# Designing a minibinder for a PAS domain-containing protein

The target is a PAS domain-containing protein from an unclassified Leptolyngbya.

Target sequence: MMRIFAFLERDAILQQLIEGVIVTDVKGRITFVNDAASRLHGVAKLDVLPEDYSEMYHLYTEEGHPYPAAELPLSRAVLKDEVVKEARWRIRRSDGTEILVEGNARPVYDEQGRKIAAVLTLRAL

Starting binder sequence: MDEIDEEELREELEDDFDAILAAIETALSDGFNDKDVEKIVETIAEMMEEEKEEILEEVEEEEQ

All structures and changes in binding described here are computed predictions, and none is confirmed by measurement.

## Round 1: Ile24Asn, Asp36His, Glu50Gln

Do the binder replacements Ile24Asn, Asp36His and Glu50Gln damage binding? They do; predicted binding suffers, and the starting design remains the running best.

On the binder's first helix, Ile24 lies against target Val21 and Phe32. Polar Asn24 hydrogen-bonds to target Asn34 but leaves the aromatic ring. On the second helix, His36 still meets target Ile116, while neutral Gln50 gives up salt bridges to target Lys85 and Arg106. Lost hydrophobic packing may contribute, though no replacement is tested alone.

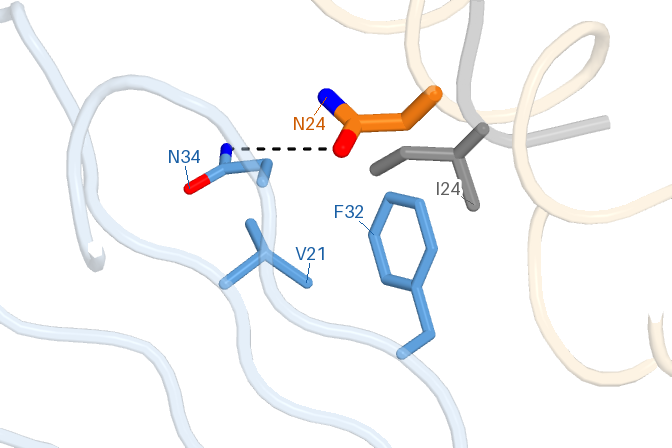
Ile24Asn, with the old side chain gray, the new one orange and target Val21, Phe32 and Asn34 blue. These views use one predicted model apiece and draw its polar contacts as dashes; the text goes by what most predictions agree on, which may be fewer bonds.

## Round 2: Leu9Ala, Ile55Phe

Would Leu9Ala with Ile55Phe bind more weakly than the running best, or more strongly? Probably neither; the predictions are roughly equal, and the pair is not kept.

Small Ala9, on the first helix, no longer reaches target Leu14. On the second, Phe55 retains target Leu17 and trades target Arg123 for Ile13 and Gln16. The changes may offset each other, or both may matter little.

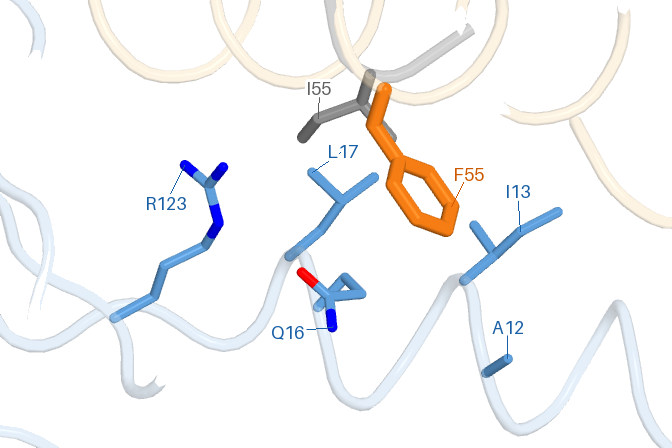
Ile55Phe beside target Ile13, Gln16, Leu17 and Arg123.

## Round 3: Glu3Pro, Ile40Glu, Met48Asn

What is the impact of Glu3Pro, Ile40Glu and Met48Asn? Predicted binding strength decreases sharply, and all three are dropped.

Binder Ile40, on the second helix, normally sits against Val23, Val108 and Ala117 on the target's strands. Burying a charge there would be costly, which may explain why the binder docks differently, with Glu40 now at target Leu17 and the backbone of Ile18. Binder positions 3 and 48 also lose target Ala6 and Glu19, respectively.

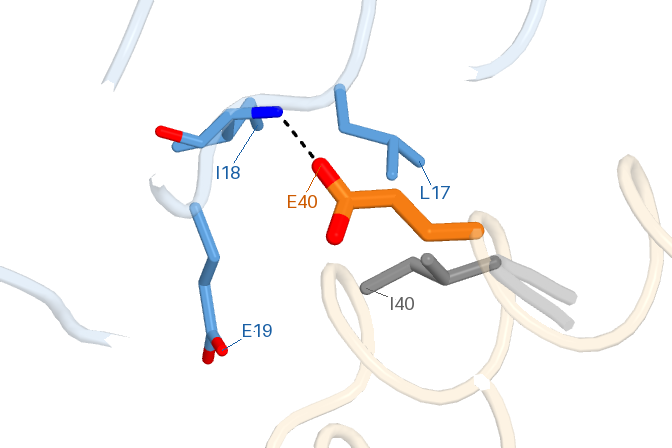
Ile40Glu near target Leu17, Ile18 and Glu19, with the old binder laid onto the new pose.

## Round 4: Ile4Tyr, Glu58Trp

With Ile4Tyr and Glu58Trp, would the binder hold on more firmly? No, its modelled hold is about as firm as before, and the running best stands.

In the binder's opening loop, Tyr4 loses isoleucine's contacts with target Arg10 and Ile13. Late in the second helix, Trp58 exchanges a salt bridge to target Arg123 for packing against target Phe5. Binder Glu51 takes up that arginine, perhaps compensating.

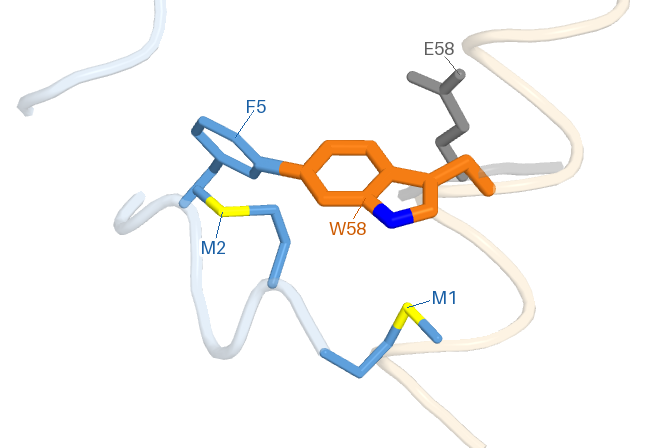
Glu58Trp near target Met1, Met2 and Phe5, with the old binder laid onto the new pose.

## Round 5: Leu9Val, Lys39Asp, Ile40Tyr

Do Leu9Val, Lys39Asp and Ile40Tyr harm binding? They do; predicted binding suffers badly, and none is retained.

The variant cannot be placed reliably on the target, so its contacts are unknown. Tyrosine may be too bulky for the hydrophobic patch that binder Ile40 occupies, and Asp39 would bring negative charge near target Asp110 and Glu111.

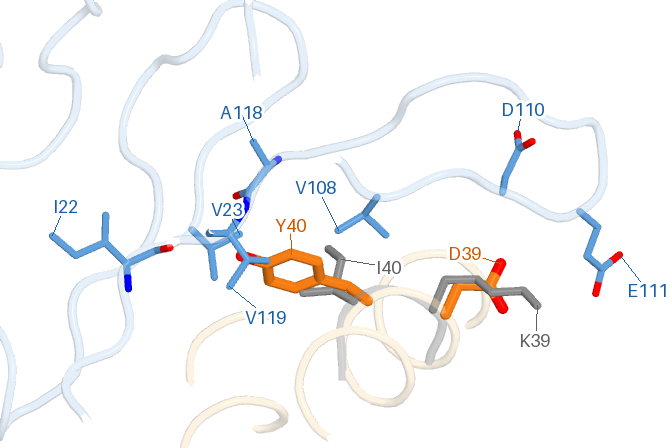
Ile40Tyr and Lys39Asp laid onto the earlier pose, near target Val23, Val108, Asp110 and Glu111.

## Round 6: Ile4Val, Glu46Ile

Would Ile4Val and Glu46Ile weaken binding or strengthen it? Probably neither; computed binding is similar, and the starting design stays.

Shorter Val4 loses target Arg10 and only grazes target Ile13. Binder position 46, on the second helix, merely brushes target Arg106 before and after. Both positions appear peripheral here.

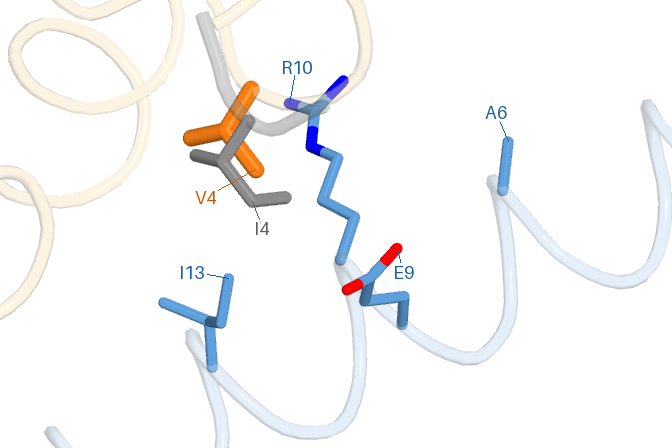
Ile4Val beside target Ala6, Glu9, Arg10 and Ile13.

## Round 7: Glu12Tyr, Ala23Asp

How do Glu12Tyr and Ala23Asp affect binding? Predicted strength increases, and this variant becomes the running best.

Both lie on the binder's first helix. Tyr12 gives up glutamate's salt bridge to target Arg10 but stays against target Leu14, a nonpolar neighbor that plausibly suits a ring better than a charge. Asp23 just reaches target Phe32, where alanine had no lasting contact, and binder Ile20 gains target Glu19. Neither replacement can be credited separately.

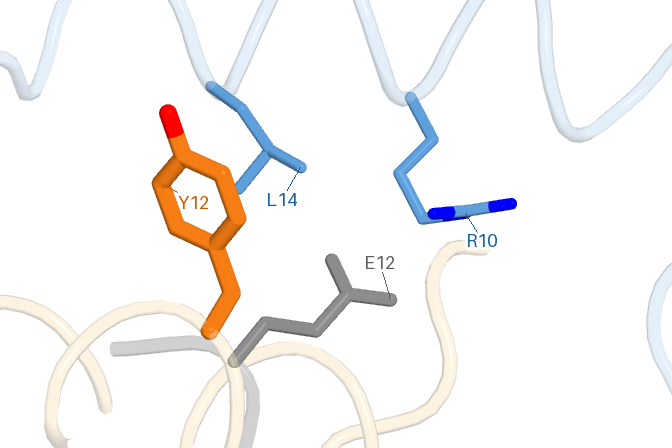
Glu12Tyr beside target Arg10 and Leu14.

## Round 8: Met1Ser, Glu54Lys, Ile55Thr

Would Met1Ser, Glu54Lys and Ile55Thr give a firmer hold? No, the predicted hold is much the same, and they are set aside.

Binder position 1 stays free of the target. On the second helix, Lys54 replaces repulsion from target Glu86 with salt bridges to it and target Glu102, although positive target Arg123 is nearby. Thr55 keeps target Leu17 but loses isoleucine's packing against that arginine, possibly cancelling a gain.

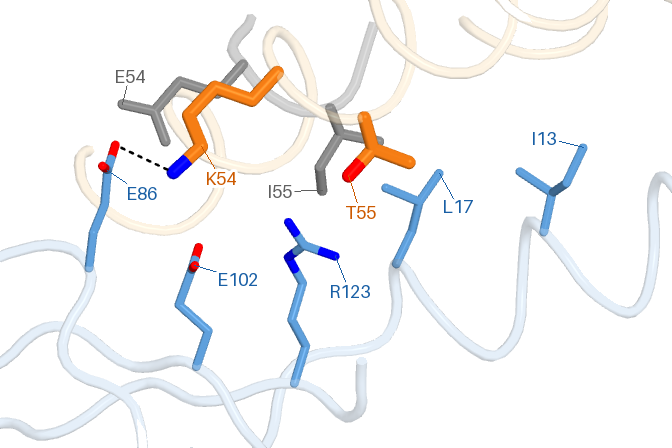
Ile55Thr and Glu54Lys near target Leu17, Glu86, Glu102 and Arg123.

## Round 9: Leu28Lys, Asp36Tyr, Lys39Arg

Is binding damaged by Leu28Lys, Asp36Tyr and Lys39Arg? It is; modelled binding suffers, and the running best is unchanged.

Leu28, late in the first helix, covers target Val23 and Phe32, and charged lysine abandons both. The binder shifts, and its Ile24 loses target Val21 and Phe32. Tyr36 and Arg39 meet target Ile116, and Arg39 hydrogen-bonds to the backbone of target Tyr109, apparently too little to repay the lost packing.

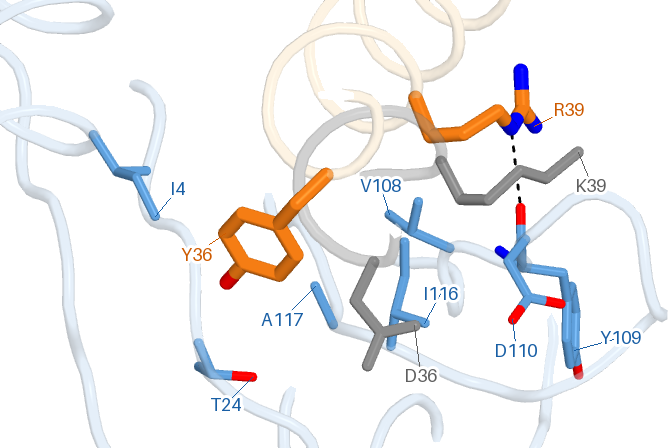
Asp36Tyr and Lys39Arg near target Ile4, Tyr109 and Ile116.

## Round 10: Tyr12Val, Glu58Gln

Would Tyr12Val with Glu58Gln bind more weakly or more strongly? Probably neither; predicted binding is roughly equal, so Tyr12 and Glu58 remain.

Val12 scarcely reaches target Leu14, and neutral Gln58 loses the salt bridge to target Arg123. Binder Ile40 regains target Val23. Neither the ring nor this bridge appears essential.

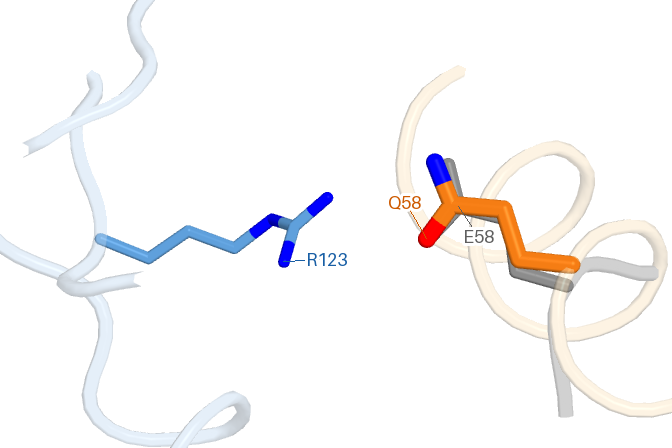
Glu58Gln beside target Arg123.

## Round 11: Leu9Met, Tyr12Ile, Ile55Val

What do Leu9Met, Tyr12Ile and Ile55Val do to binding strength? It is predicted to decrease, and the set is discarded.

Binder position 9 remains marginal, while Ile12 keeps target Leu14 and adds target Arg10. Shorter Val55 loses target Arg123, and binder Phe17 leaves target Glu19. Both losses are tolerated in rounds 2 and 8, so the contacts do not clearly explain the decline.

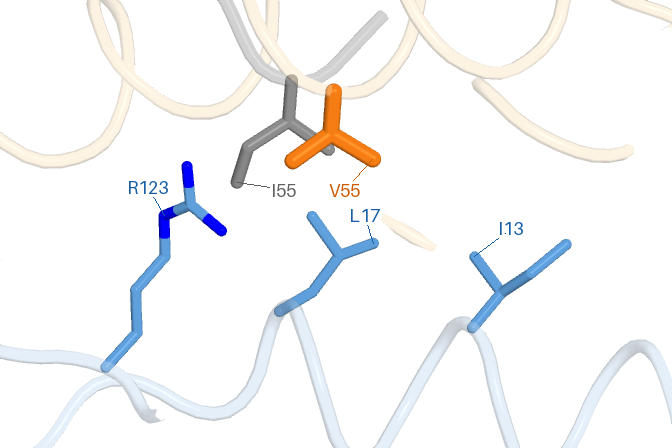
Ile55Val beside target Ile13, Leu17 and Arg123.

## Round 12: Gly31Gln, Ile44Ala, Glu54Lys

With Gly31Gln, Ile44Ala and Glu54Lys, would the binder grip more firmly? Yes, far more firmly in the prediction, and all three enter the running best.

Gln31, ending the first helix, reaches target Thr31 where glycine had no side chain to offer; binder Leu28 joins it there. Ala44, on the second helix, largely withdraws from target Val119. Lys54 again bridges target Glu86 and Glu102. That charge pairing probably helps, but it brings no net gain in round 8, so the accompanying replacements seem to matter.

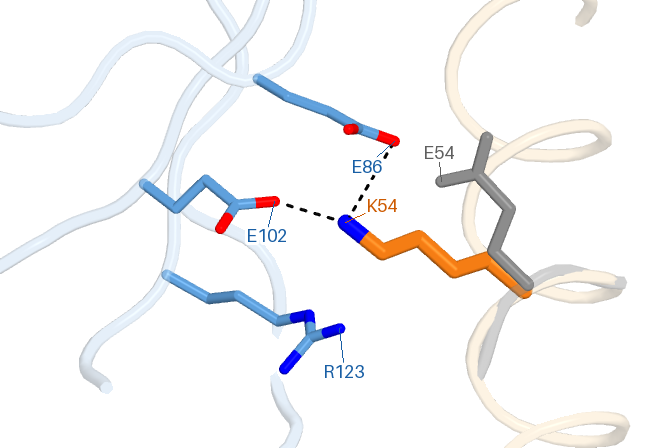
Glu54Lys beside target Glu86, Glu102 and Arg123.

## Round 13: Asp36Leu, Met48Tyr

Do Asp36Leu and Met48Tyr impair binding? They do; computed binding suffers, and neither is carried forward.

Leu36 keeps target Ile116 and removes a repulsion from target Asp110. Tyr48 spreads across target Glu19, Val21 and Thr121, where methionine only skims Val21. These contacts look favorable and leave the result unexplained.

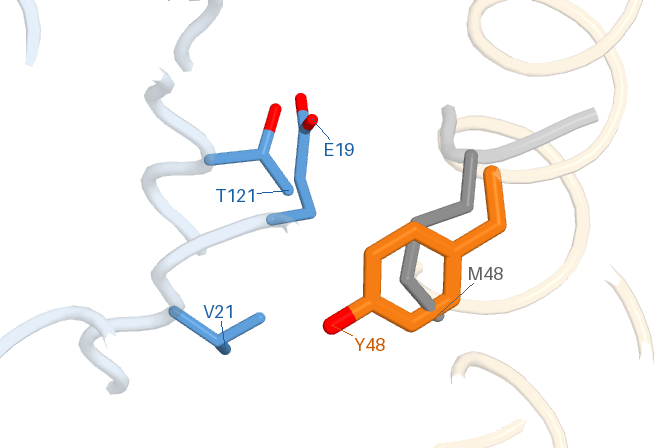
Met48Tyr beside target Glu19, Val21 and Thr121.

## Round 14: Asp23Ala, Glu51Asn, Val59Ile

Would Asp23Ala, Glu51Asn and Val59Ile make binding weaker or stronger? Most likely weaker, by prediction, so the running best holds.

On the second helix, Glu51 bridges target Arg123 but lies near the like charge of target Glu19. Asn51 loses the bridge and hydrogen-bonds to target Glu19, Asn104 and Thr121. Ala23 still meets target Phe32, and Ile59 grazes target Leu17. The contacts single out no cause.

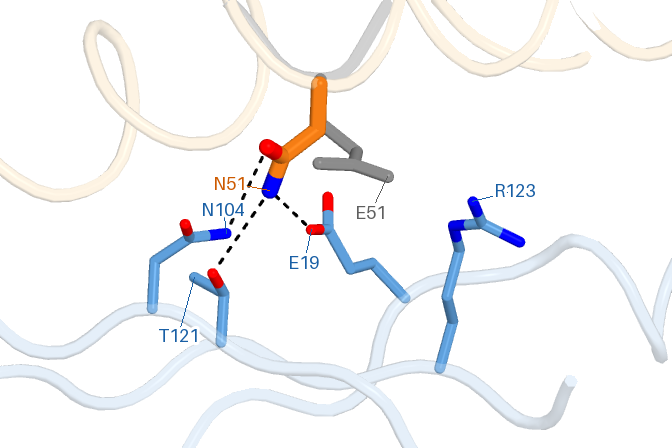
Glu51Asn among target Glu19, Asn104, Thr121 and Arg123.

## Round 15: Ile20Phe, Glu50Ser, Lys54Glu

What is the effect of Ile20Phe, Glu50Ser and Lys54Glu? Predicted binding strength falls steeply, and all are rejected.

Phe20, on the first helix, keeps target Val21 and exchanges target Glu19 for Phe32 and Asn34, while binder Asp23 loses that ring. Ser50 forfeits bridges to target Lys85 and Arg106, and Glu54 forfeits those to target Glu86 and Glu102. Returning an acid to that acidic patch is a plausible contributor.

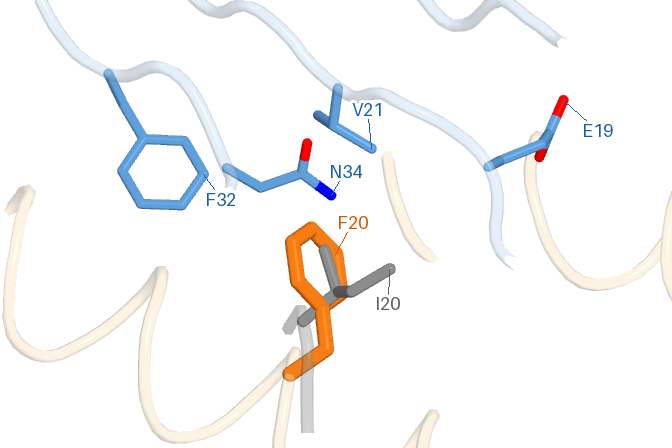
Ile20Phe beside target Glu19, Val21, Phe32 and Asn34.

## Round 16: Glu50Tyr, Glu58Gln

Would Glu50Tyr and Glu58Gln tighten the binder's hold? No, it is expected to be about as firm, and the pair is not adopted.

Tyr50 swaps bridges to target Lys85 and Arg106 for a hydrogen bond to target Glu86, and Gln58 releases target Arg123. These bridges seem dispensable, which points toward binder position 20 or 54 for the previous round's loss.

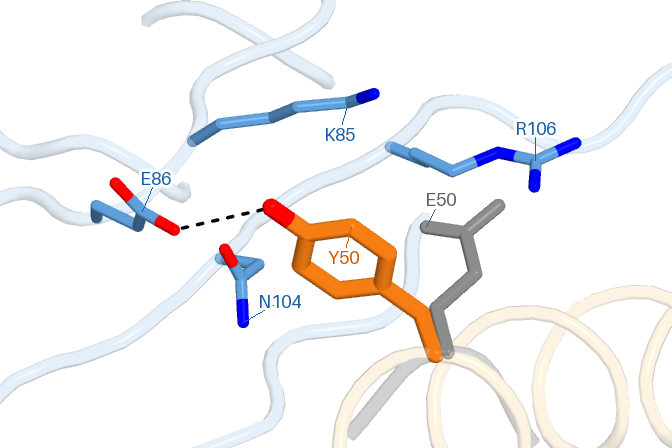
Glu50Tyr near target Lys85, Glu86, Asn104 and Arg106.

## Round 17: Met47Phe, Glu58Asp

Do Met47Phe and Glu58Asp hurt binding? They do; predicted binding suffers, so Met47 and Glu58 stay.

Flexible Met47, midway along the second helix, fits against target Asn104, Ala105, Arg106, Val119 and Thr121. Rigid Phe47 loses target Val119, and shorter Asp58 loses the bridge to target Arg123. Since other rounds tolerate losing that bridge, the ring's fit is the likelier cause.

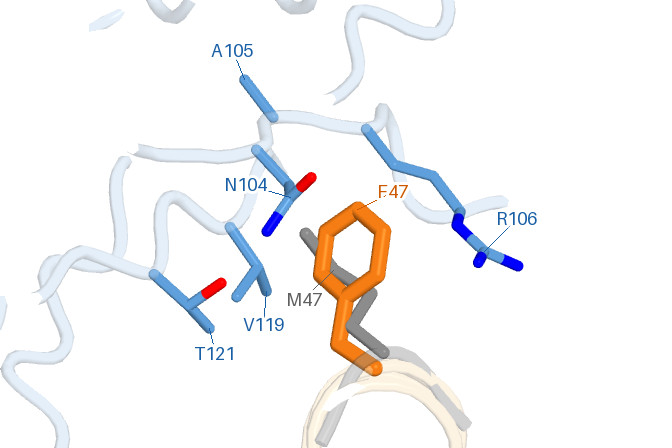
Met47Phe against target Asn104, Ala105, Arg106, Val119 and Thr121.

## Round 18: Phe17Asn, Met48Leu, Glu51Gln

Would Phe17Asn, Met48Leu and Glu51Gln leave binding weaker or stronger? Most likely stronger, by prediction, and the variant becomes the running best.

All three concern target Glu19. First-helix Asn17 gives up phenylalanine's contact with it, while Leu48 now rests against it. Neutral Gln51 loses the bridge to target Arg123 but replaces charge repulsion with hydrogen bonds to target Glu19 and Asn104. Asn51 makes similar bonds in round 14's decline, so glutamine's length or the accompanying replacements may make the difference.

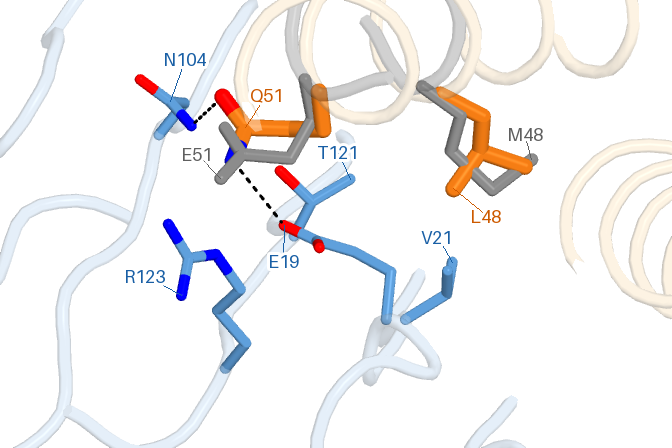
Glu51Gln and Met48Leu near target Glu19, Val21, Asn104 and Arg123.

## What this target wants from a binder

The best design overall comes from round 18 and is predicted to bind far better than the start, with a confidently modelled interface. It carries Glu12Tyr, Phe17Asn, Ala23Asp, Gly31Gln, Ile44Ala, Met48Leu, Glu51Gln and Glu54Lys.

Final binder sequence: MDEIDEEELREYLEDDNDAILADIETALSDQFNDKDVEKIVETAAEMLEEQKEKILEEVEEEEQ

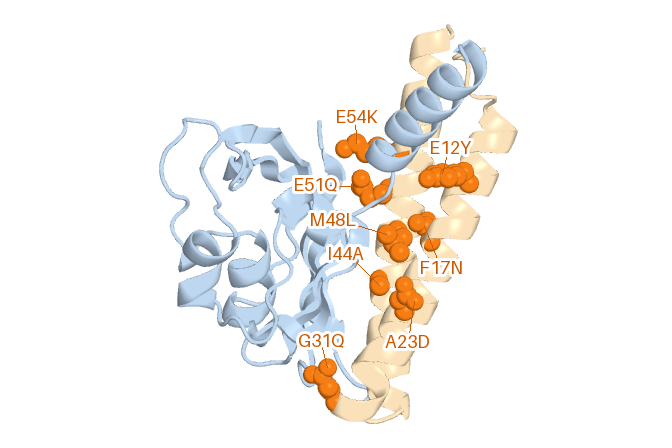
The final complex, with the target pale blue, the binder pale orange and side chains that differ from the start as orange spheres.

The predictions favor a hydrophobic center against the target's strands: binder Ile40 on target Val23, Val108 and Ala117, and flexible Met47 reaching target Val119 and Thr121. On the first helix they favor nonpolar Ile24 and Leu28 over target Phe32 and Thr31, with Gln31 extending the contact.

Around that center, they favor a positive side chain at binder position 54, facing target Glu86 and Glu102, and neutral Gln51 together with Leu48 at target Glu19. Binder Tyr12 and Asp23 are favored as a pair, while positions 4, 50 and 58 appear more forgiving.

They disfavor sets that put a charge or a large ring at binder position 40, a ring at 47 or 48, or polar side chains at 24 or 28, as well as every set that replaces Asp36. Because replacements always come in groups, each preference for a single position remains an inference.